The target is a Ktedonobacteraceae protein of the polyketide cyclase / dehydrase and lipid transport family.

Target sequence: MKVVKTVLIKRPIEDVFTYVTDMKKVTEWTPASEIRQIGSGPICVGACYWQAGEFFGRRLEFTTEITQYEAPRQFGLKSLTGPVTLETLMLFEPSGENTRVTMTGEGEPGGLFKFARSLVSSMLDKQLDAQLEKLKRRLEQDS

Starting minibinder sequence: SDEDLEEFLAEFAEVADNPEKFYKAVEKFAKKEHKDGEITKSVAKLLVMVWLHVMMMFGPSLN

Predicted complex (target, then binder):
């Protein structure tokens, strides 16, 4: 199942792409409190990251892999751990001096939980909206 | 039962964006469905884990 959201960010595409792909900034707009690269090397397709965060006293750790990386146009990730395969792709397009970000979220809960497809879709729909709005606010905030 | 599960899924859809309400819905479901036992608890646990992973990857920062 796939959810697609688009937001306009009033910043140049290079600023937006740099912020989104800066792993030191992930904790500013996502729920992760910790992130680090597994292994070493430059950011590229195949690079893996370990992340952790907490919700209501529950600690969650998960691992992602970069699936698309084409600066400043595309950035994609997939989850490597957890009960559902989650994938995202972010597309960046100039819009005058601003940036249009189109974000795809995908999740497949597996065969035994096919009945939960509408629930996963609702989760993605609500969370992608909230995450993109947070990203927009962080980038448009003057520092 | 199938009807109980469908009602539970509808409640989850309503609260998927609110962690506190989501946990309350899972707790309510687990207490209400005491009977066939491990299957109901397993589904509830799996739904919590799926929700946590979606929140971590696609949710907004808490601050």
């Amino acid at each position: 199942m796939k959810v697609v959201k688009t937001v306009l960010i009033k910043r140049p595409i290079e600023d937006v792409f740099t912020y989104v792909t800066d792993m030191k900034k992930v904790t500013e707009w996502t729920p992760a409190s910790e992130i680090r690269q597994i292994g070493s090397g430059p950011i590229c397709v195949g690079a893996c990251y370990w992340q952790a965060g907490e919700f209501f006293g529950r600690r969650l750790e998960f691992t992602t892999e970069i699936t698309q990386y084409e600066a400043p146009r595309q950035f994609g990730l997939k989850s490597l751990t957890g009960p559902v395969t989650l994938e995202t792709l972010m597309l960046f397009e100039p819009s005058g001096e601003n940036t249009r970000v189109t974000m795809t979220g995908e999740g497949e809960p597996g065969g035994l939980f096919k009945f939960a497809r509408s629930l996963v879709s609702s989760m993605l729909d609500k969370q992608l909206d909230a995450q993109l709005e947070k990203l927009k606010r962080r980038l448009e905030q003057d520092s | 039962s199938d009807e109980d599960l469908e009602e539970f899924l509808a409640e989850f859809a309503e609260v998927a964006d609110n962690p506190e309400k989501f946990y309350k819905a899972v707790e309510k479901f687990a207490k209400k469905e005491h009977k066939d036992g491990e299957i109901t608890k397993s589904v509830a646990k799996l739904l919590v884990m799926v929700w946590l992973h979606v929140m971590m990857m696609f949710g907004p920062s808490l601050n």

All structures and outcomes described here are computed predictions, and none has been measured in the laboratory.

## Mutant 1: Trp51Phe

Trp51, in the binder's third helix, rests against target Met123. Replacing it with phenylalanine leaves predicted binding about the same. The smaller ring still meets Met123, suggesting that this contact does not require an indole. The starting sequence remains the working design.

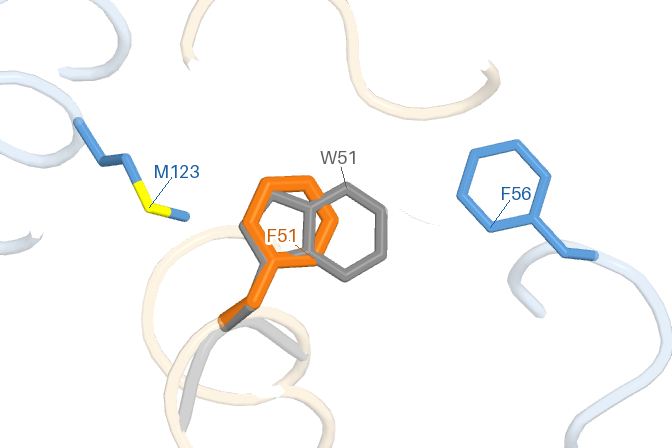
Trp51Phe near target Phe56 and Met123, with the old side chain gray, the new one orange and target residues blue. Dashes in these pictures mark polar contacts in a single prediction; the discussion ignores those that don't recur across predictions.

## Mutant 2: Trp51Met

Methionine now replaces the tryptophan facing target Met123. The mutant is predicted to bind about as tightly and is not kept. Met51 touches target Leu119 as well as Met123, so a flexible hydrophobic chain appears to serve as well as a ring.

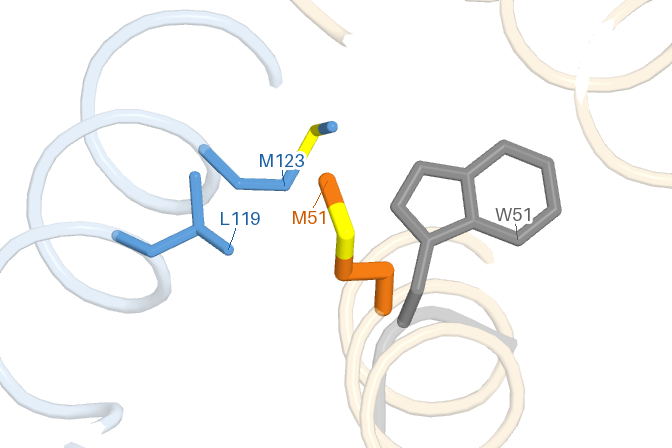
Trp51Met beside target Leu119 and Met123.

## Mutant 3: Gly59Met and Ser61Asn

In the binder's tail, the Gly59 backbone hydrogen-bonds to target Gln131, while Ser61 bonds to target Glu28, Trp29 and Lys134. With both mutated, predicted binding is weaker. The mutant cannot be placed reliably on the target. The tail may need glycine's backbone freedom, serine's compact hydroxyl, or both.

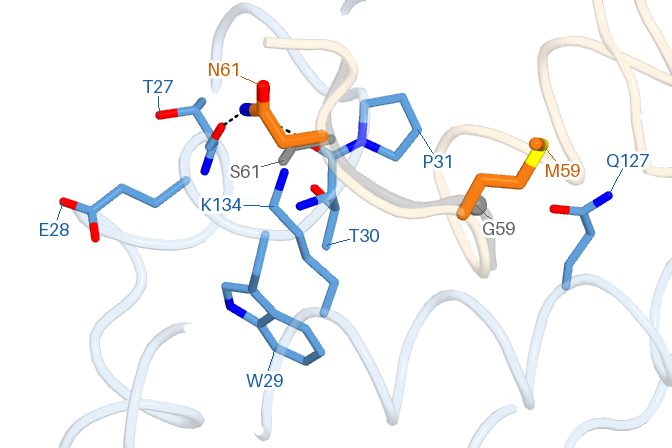
Gly59Met and Ser61Asn near target Glu28, Trp29, Gln127 and Lys134.

## Mutant 4: Pro19Ile

Isoleucine replaces Pro19, which lies in the binder's second helix against target Phe56. Predicted binding hardly changes, and proline stays. Ile19 keeps the contact, but binder Tyr23 loses target Phe56 and Arg58, while binder Leu47 gains target Phe115 and Leu119. These shifts may cancel.

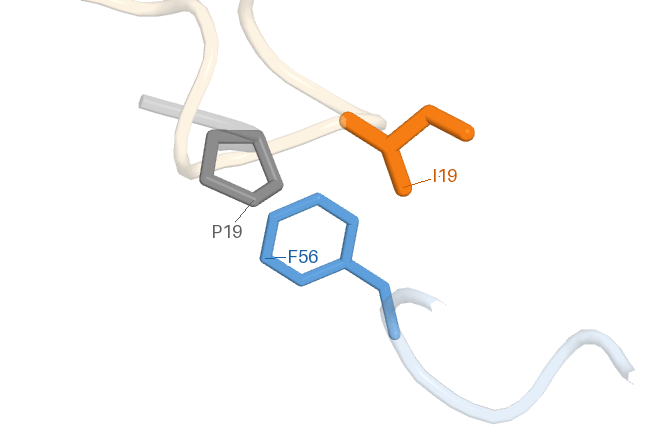
Pro19Ile beside target Phe56, with the old binder superimposed on the new pose.

## Mutant 5: Val43Ile and Leu52Tyr

Both mutations fall in the third helix, where Val43 has no steady partner and Leu52 touches target Phe55 and Leu60. The result is a comparable predicted binder, and neither is retained. Ile43 still makes no lasting contact. Tyr52 adds target Arg58 as binder Tyr23 loses it, possibly an even trade.

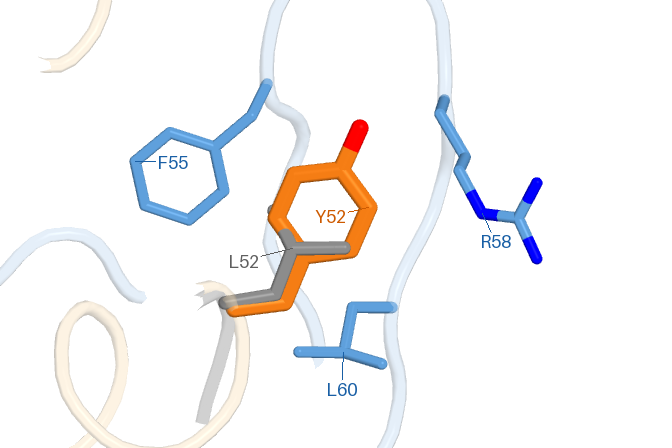
Leu52Tyr among target Phe55, Arg58 and Leu60.

## Mutant 6: Leu5Phe and Leu47Lys

Leu5, in the binder's first helix, contacts target Phe115, and Leu47, in the third, grazes target Ala116 and Leu119. This mutant is a far poorer predicted binder, with no dependable binding geometry. A charge beside a hydrophobic patch is a plausible cause, although the bulkier Phe5 could also contribute.

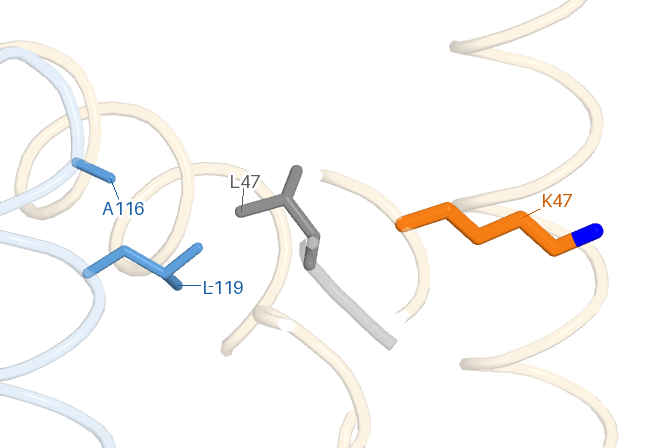
Leu47Lys near target Ala116 and Leu119, overlaid on the earlier design's pose.

## Mutant 7: His53Phe

His53 of the third helix fits against target Leu60, Gly82 and Pro83. With phenylalanine there, the design is predicted to bind more weakly. Its placement is uncertain, so one can only infer that the site prefers a smaller or more polar ring.

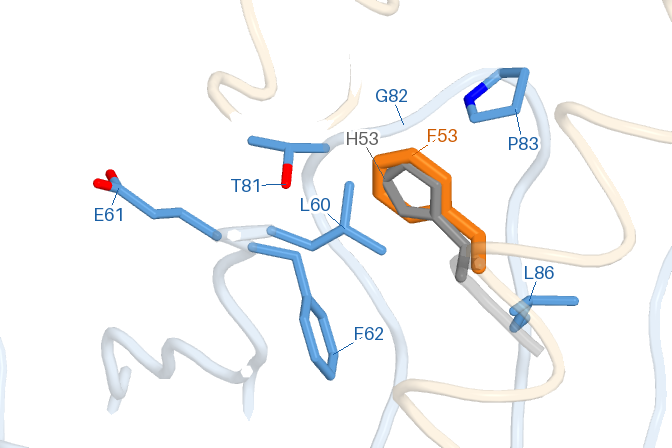
His53Phe near target Leu60, Phe62, Gly82 and Pro83.

## Mutant 8: Phe58Gly

At the end of the third helix, Phe58 sits among target Leu86, Thr88, Met103, Gly105, Leu124 and Leu128. Predicted binding is weaker with glycine, and no well-defined complex emerges. Removing the ring probably leaves this largely hydrophobic pocket empty and may loosen the helix.

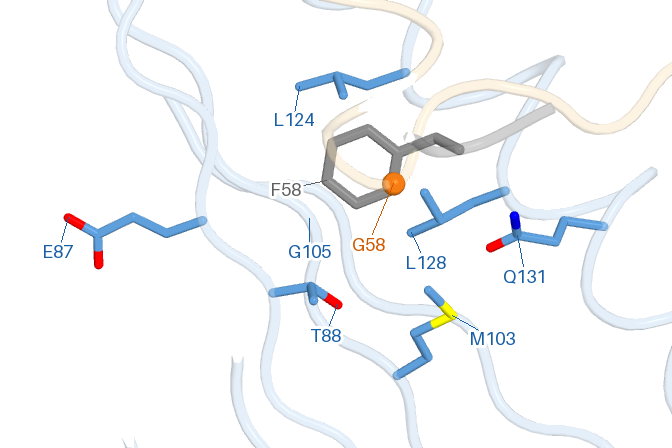
Phe58Gly near target Thr88, Met103, Leu124 and Leu128, overlaid on the earlier design's pose.

## Mutant 9: Met49Phe and Phe58Arg

Arginine replaces the same pocket-filling ring, and phenylalanine replaces Met49, a third-helix residue that only brushes target Leu60 and Pro83. The mutant is predicted to bind far more weakly. Its contacts cannot be assigned with confidence. Burying a charge would likely be costly, but the two mutations' effects cannot be separated.

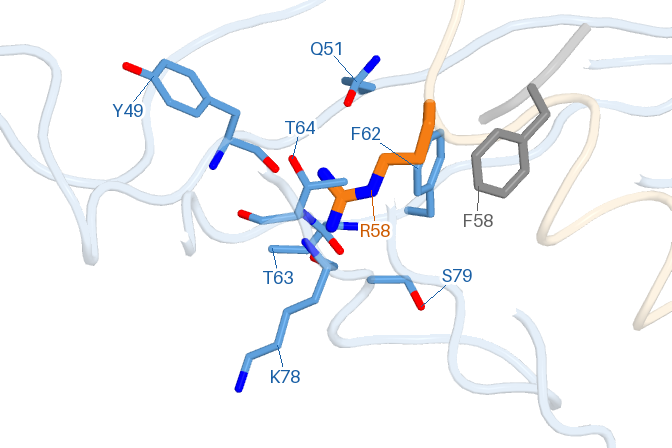
Phe58Arg near target Gln51, Phe62, Thr64 and Ser79, overlaid on the earlier design's pose.

## Mutant 10: Leu52Lys

Binder Leu52, lying against target Phe55 and Leu60, becomes lysine. Predicted binding is essentially unchanged, so leucine remains. Lys52 keeps Leu60, loses Phe55 and approaches the like charge of target Arg58. Such tolerance suggests a partly exposed position where water can reach the charge.

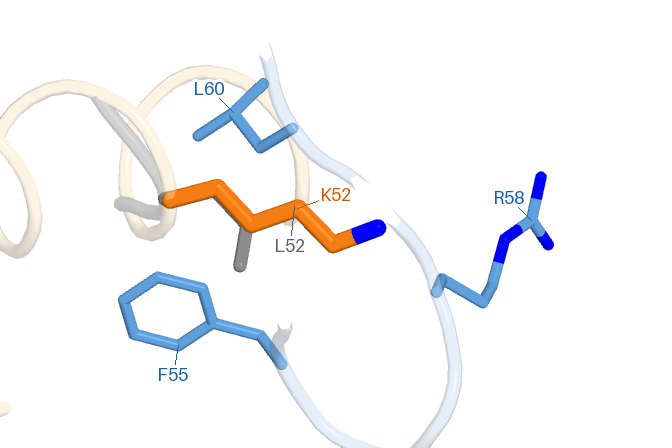
Leu52Lys beside target Phe55, Arg58 and Leu60.

## Mutant 11: Val43Gln and Trp51Phe

Glutamine replaces binder Val43, which lacks a steady contact, and phenylalanine again replaces Trp51 opposite target Met123. This is a better predicted binder and becomes the working design. Gln43 reaches target Phe113, and Phe51 retains Met123. In the first helix, Phe8 gains target Leu119, and Phe12 gains target Met123 and Lys126. Since Trp51Phe alone is neutral, glutamine's longer reach probably matters, by itself or together with the smaller ring.

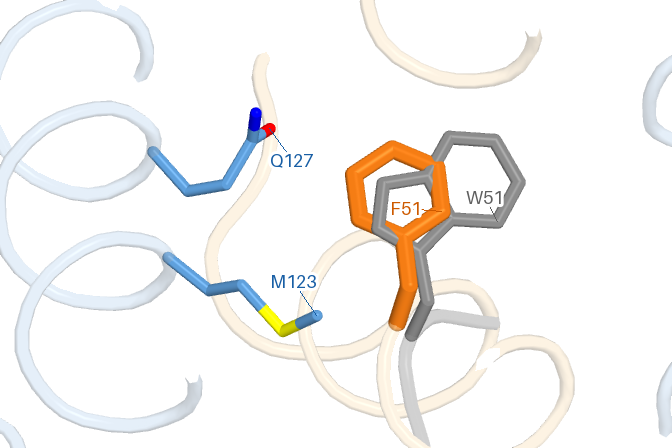
Trp51Phe beside target Met123 and Gln127.

## Mutant 12: Met57Asp

From the third helix, Met57 lies across target strand residues Phe62, Leu77, Lys78, Leu86, Glu87 and Thr88. Aspartate makes the design a poorer predicted binder. Asp57 preserves a backbone hydrogen bond to target Gln131 but otherwise touches only Phe62 and Leu86. It is probably too short for the site and costly to strip of water.

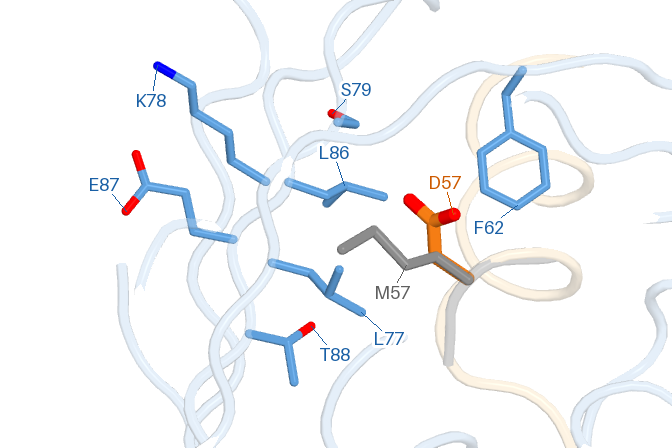
Met57Asp among target Phe62, Leu77, Leu86 and Thr88.

## Mutant 13: Val50Phe

Phenylalanine replaces Val50, which meets target Pro83 and Val84 from the middle of the third helix. Predicted binding is weaker. The ring adds target Val120, but binder Glu33 and Gln43 lose target Phe115 and Phe113, respectively, and binder Glu38 loses a salt bridge to target Lys114. The extra bulk may lever the binder away from that stretch.

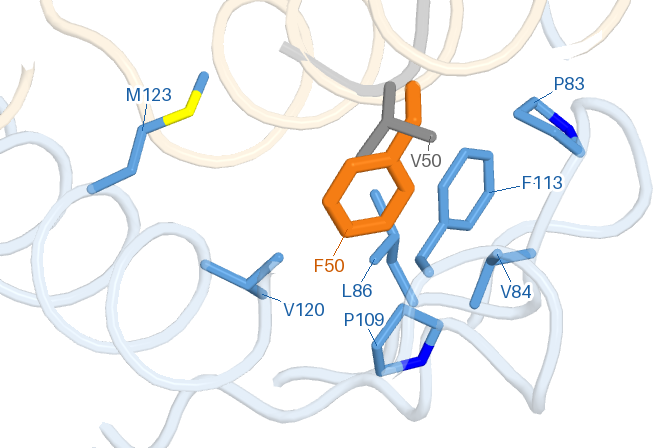
Val50Phe near target Pro83, Val84, Phe113 and Val120.

## Mutant 14: Glu20His

Glu20, in the second helix, leans on target Phe56. The histidine mutant is predicted to bind more tightly and is carried forward. His20 has the same partner, and an imidazole may suit that aromatic ring better than a carboxylate does. More distant changes could contribute too, including a new salt bridge from binder Asp2 to target Lys114 in place of the one from Glu38.

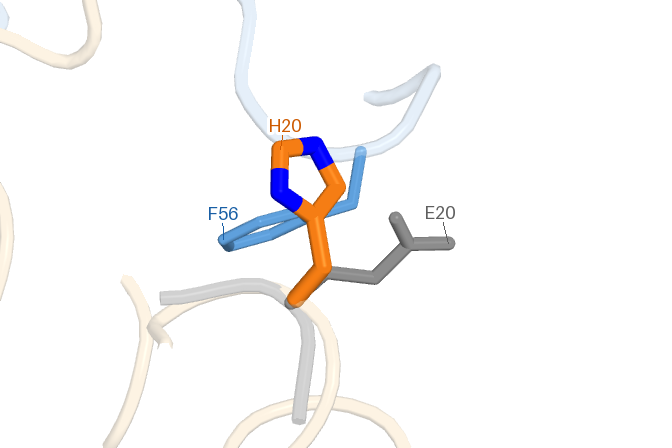
Glu20His beside target Phe56.

## Mutant 15: Phe22Met

In the working design, Phe22 of the second helix touches target Met123. With methionine, predicted binding is far stronger, and the mutation is kept. Met22 contacts target Gln127 instead. A flexible chain may fit more easily against this target helix, but the exchange of contacts alone does not explain so large a gain.

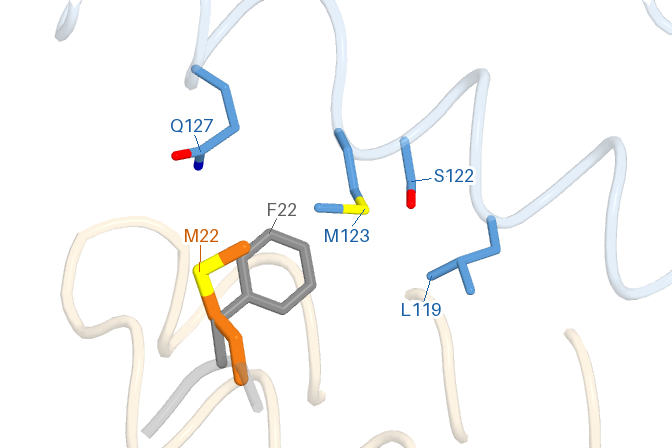
Phe22Met near target Leu119, Ser122, Met123 and Gln127.

## Mutant 16: Ala16Arg and Pro19Tyr

Ala16, in the loop after the binder's first helix, touches target Lys126 and forms a backbone hydrogen bond to target Gln127. Binder Pro19 rests on target Phe56. Mutating both gives a far poorer predicted binder. Tyr19 contacts target Phe56 and Arg58, but Arg16 loses both former partners and merely skims Phe56. The first helix also shifts its contacts toward target Ser122 and Lys126. The loop may have no room for arginine, though tyrosine could share responsibility.

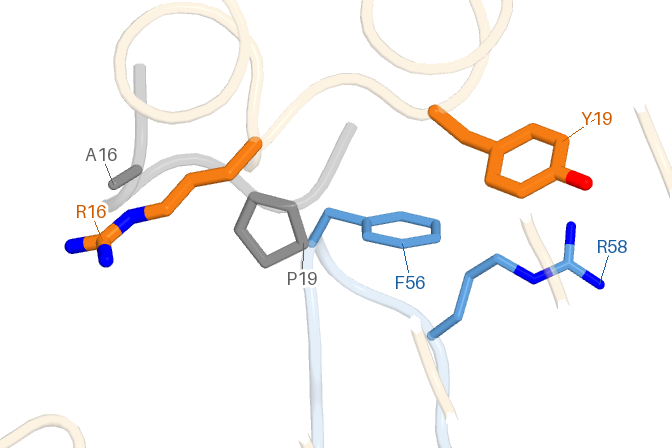
Ala16Arg and Pro19Tyr near target Phe56 and Arg58, with the old binder superimposed on the new pose.

## What the target wants

The best predicted binder is mutant 15, which differs from the start by Glu20His, Phe22Met, Val43Gln and Trp51Phe. Its interface is confidently modelled, and its predicted binding is far stronger than that of the starting design.

Final sequence: SDEDLEEFLAEFAEVADNPHKMYKAVEKFAKKEHKDGEITKSQAKLLVMVFLHVMMMFGPSLN

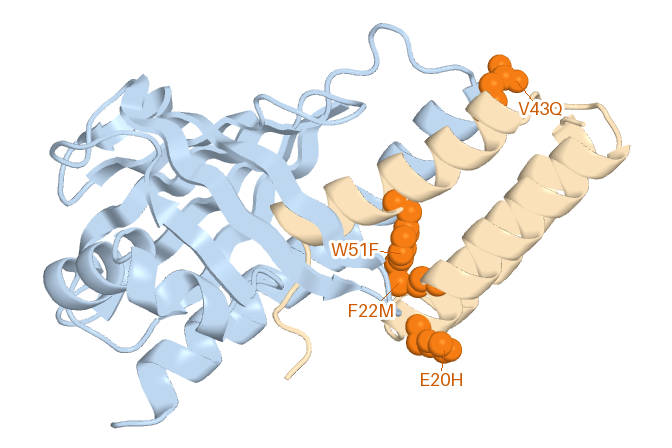
The final complex, with the target pale blue, the binder pale orange and side chains that differ from the start as orange spheres.

The predictions favor a largely hydrophobic third helix, with Met56 and Met57 spread over the target's strands and Phe58 in the pocket between strands and helix. They prefer valine at 50 and histidine at 53 to phenylalanine, and favor a hydrogen-bonding tail that keeps Gly59 and Ser61. Around this core, they favor histidine at 20 against target Phe56, methionine at 22 against target Gln127, and glutamine at 43, paired with Phe51, reaching target Phe113. Position 51 accepts several large hydrophobic side chains, and 52 tolerates even lysine.

The predictions argue against emptying the pocket at 58, placing a short acid at 57 or adding bulk at 50. Positive charges at 16, 47 and 58 also look unfavorable, although each appears only alongside another mutation.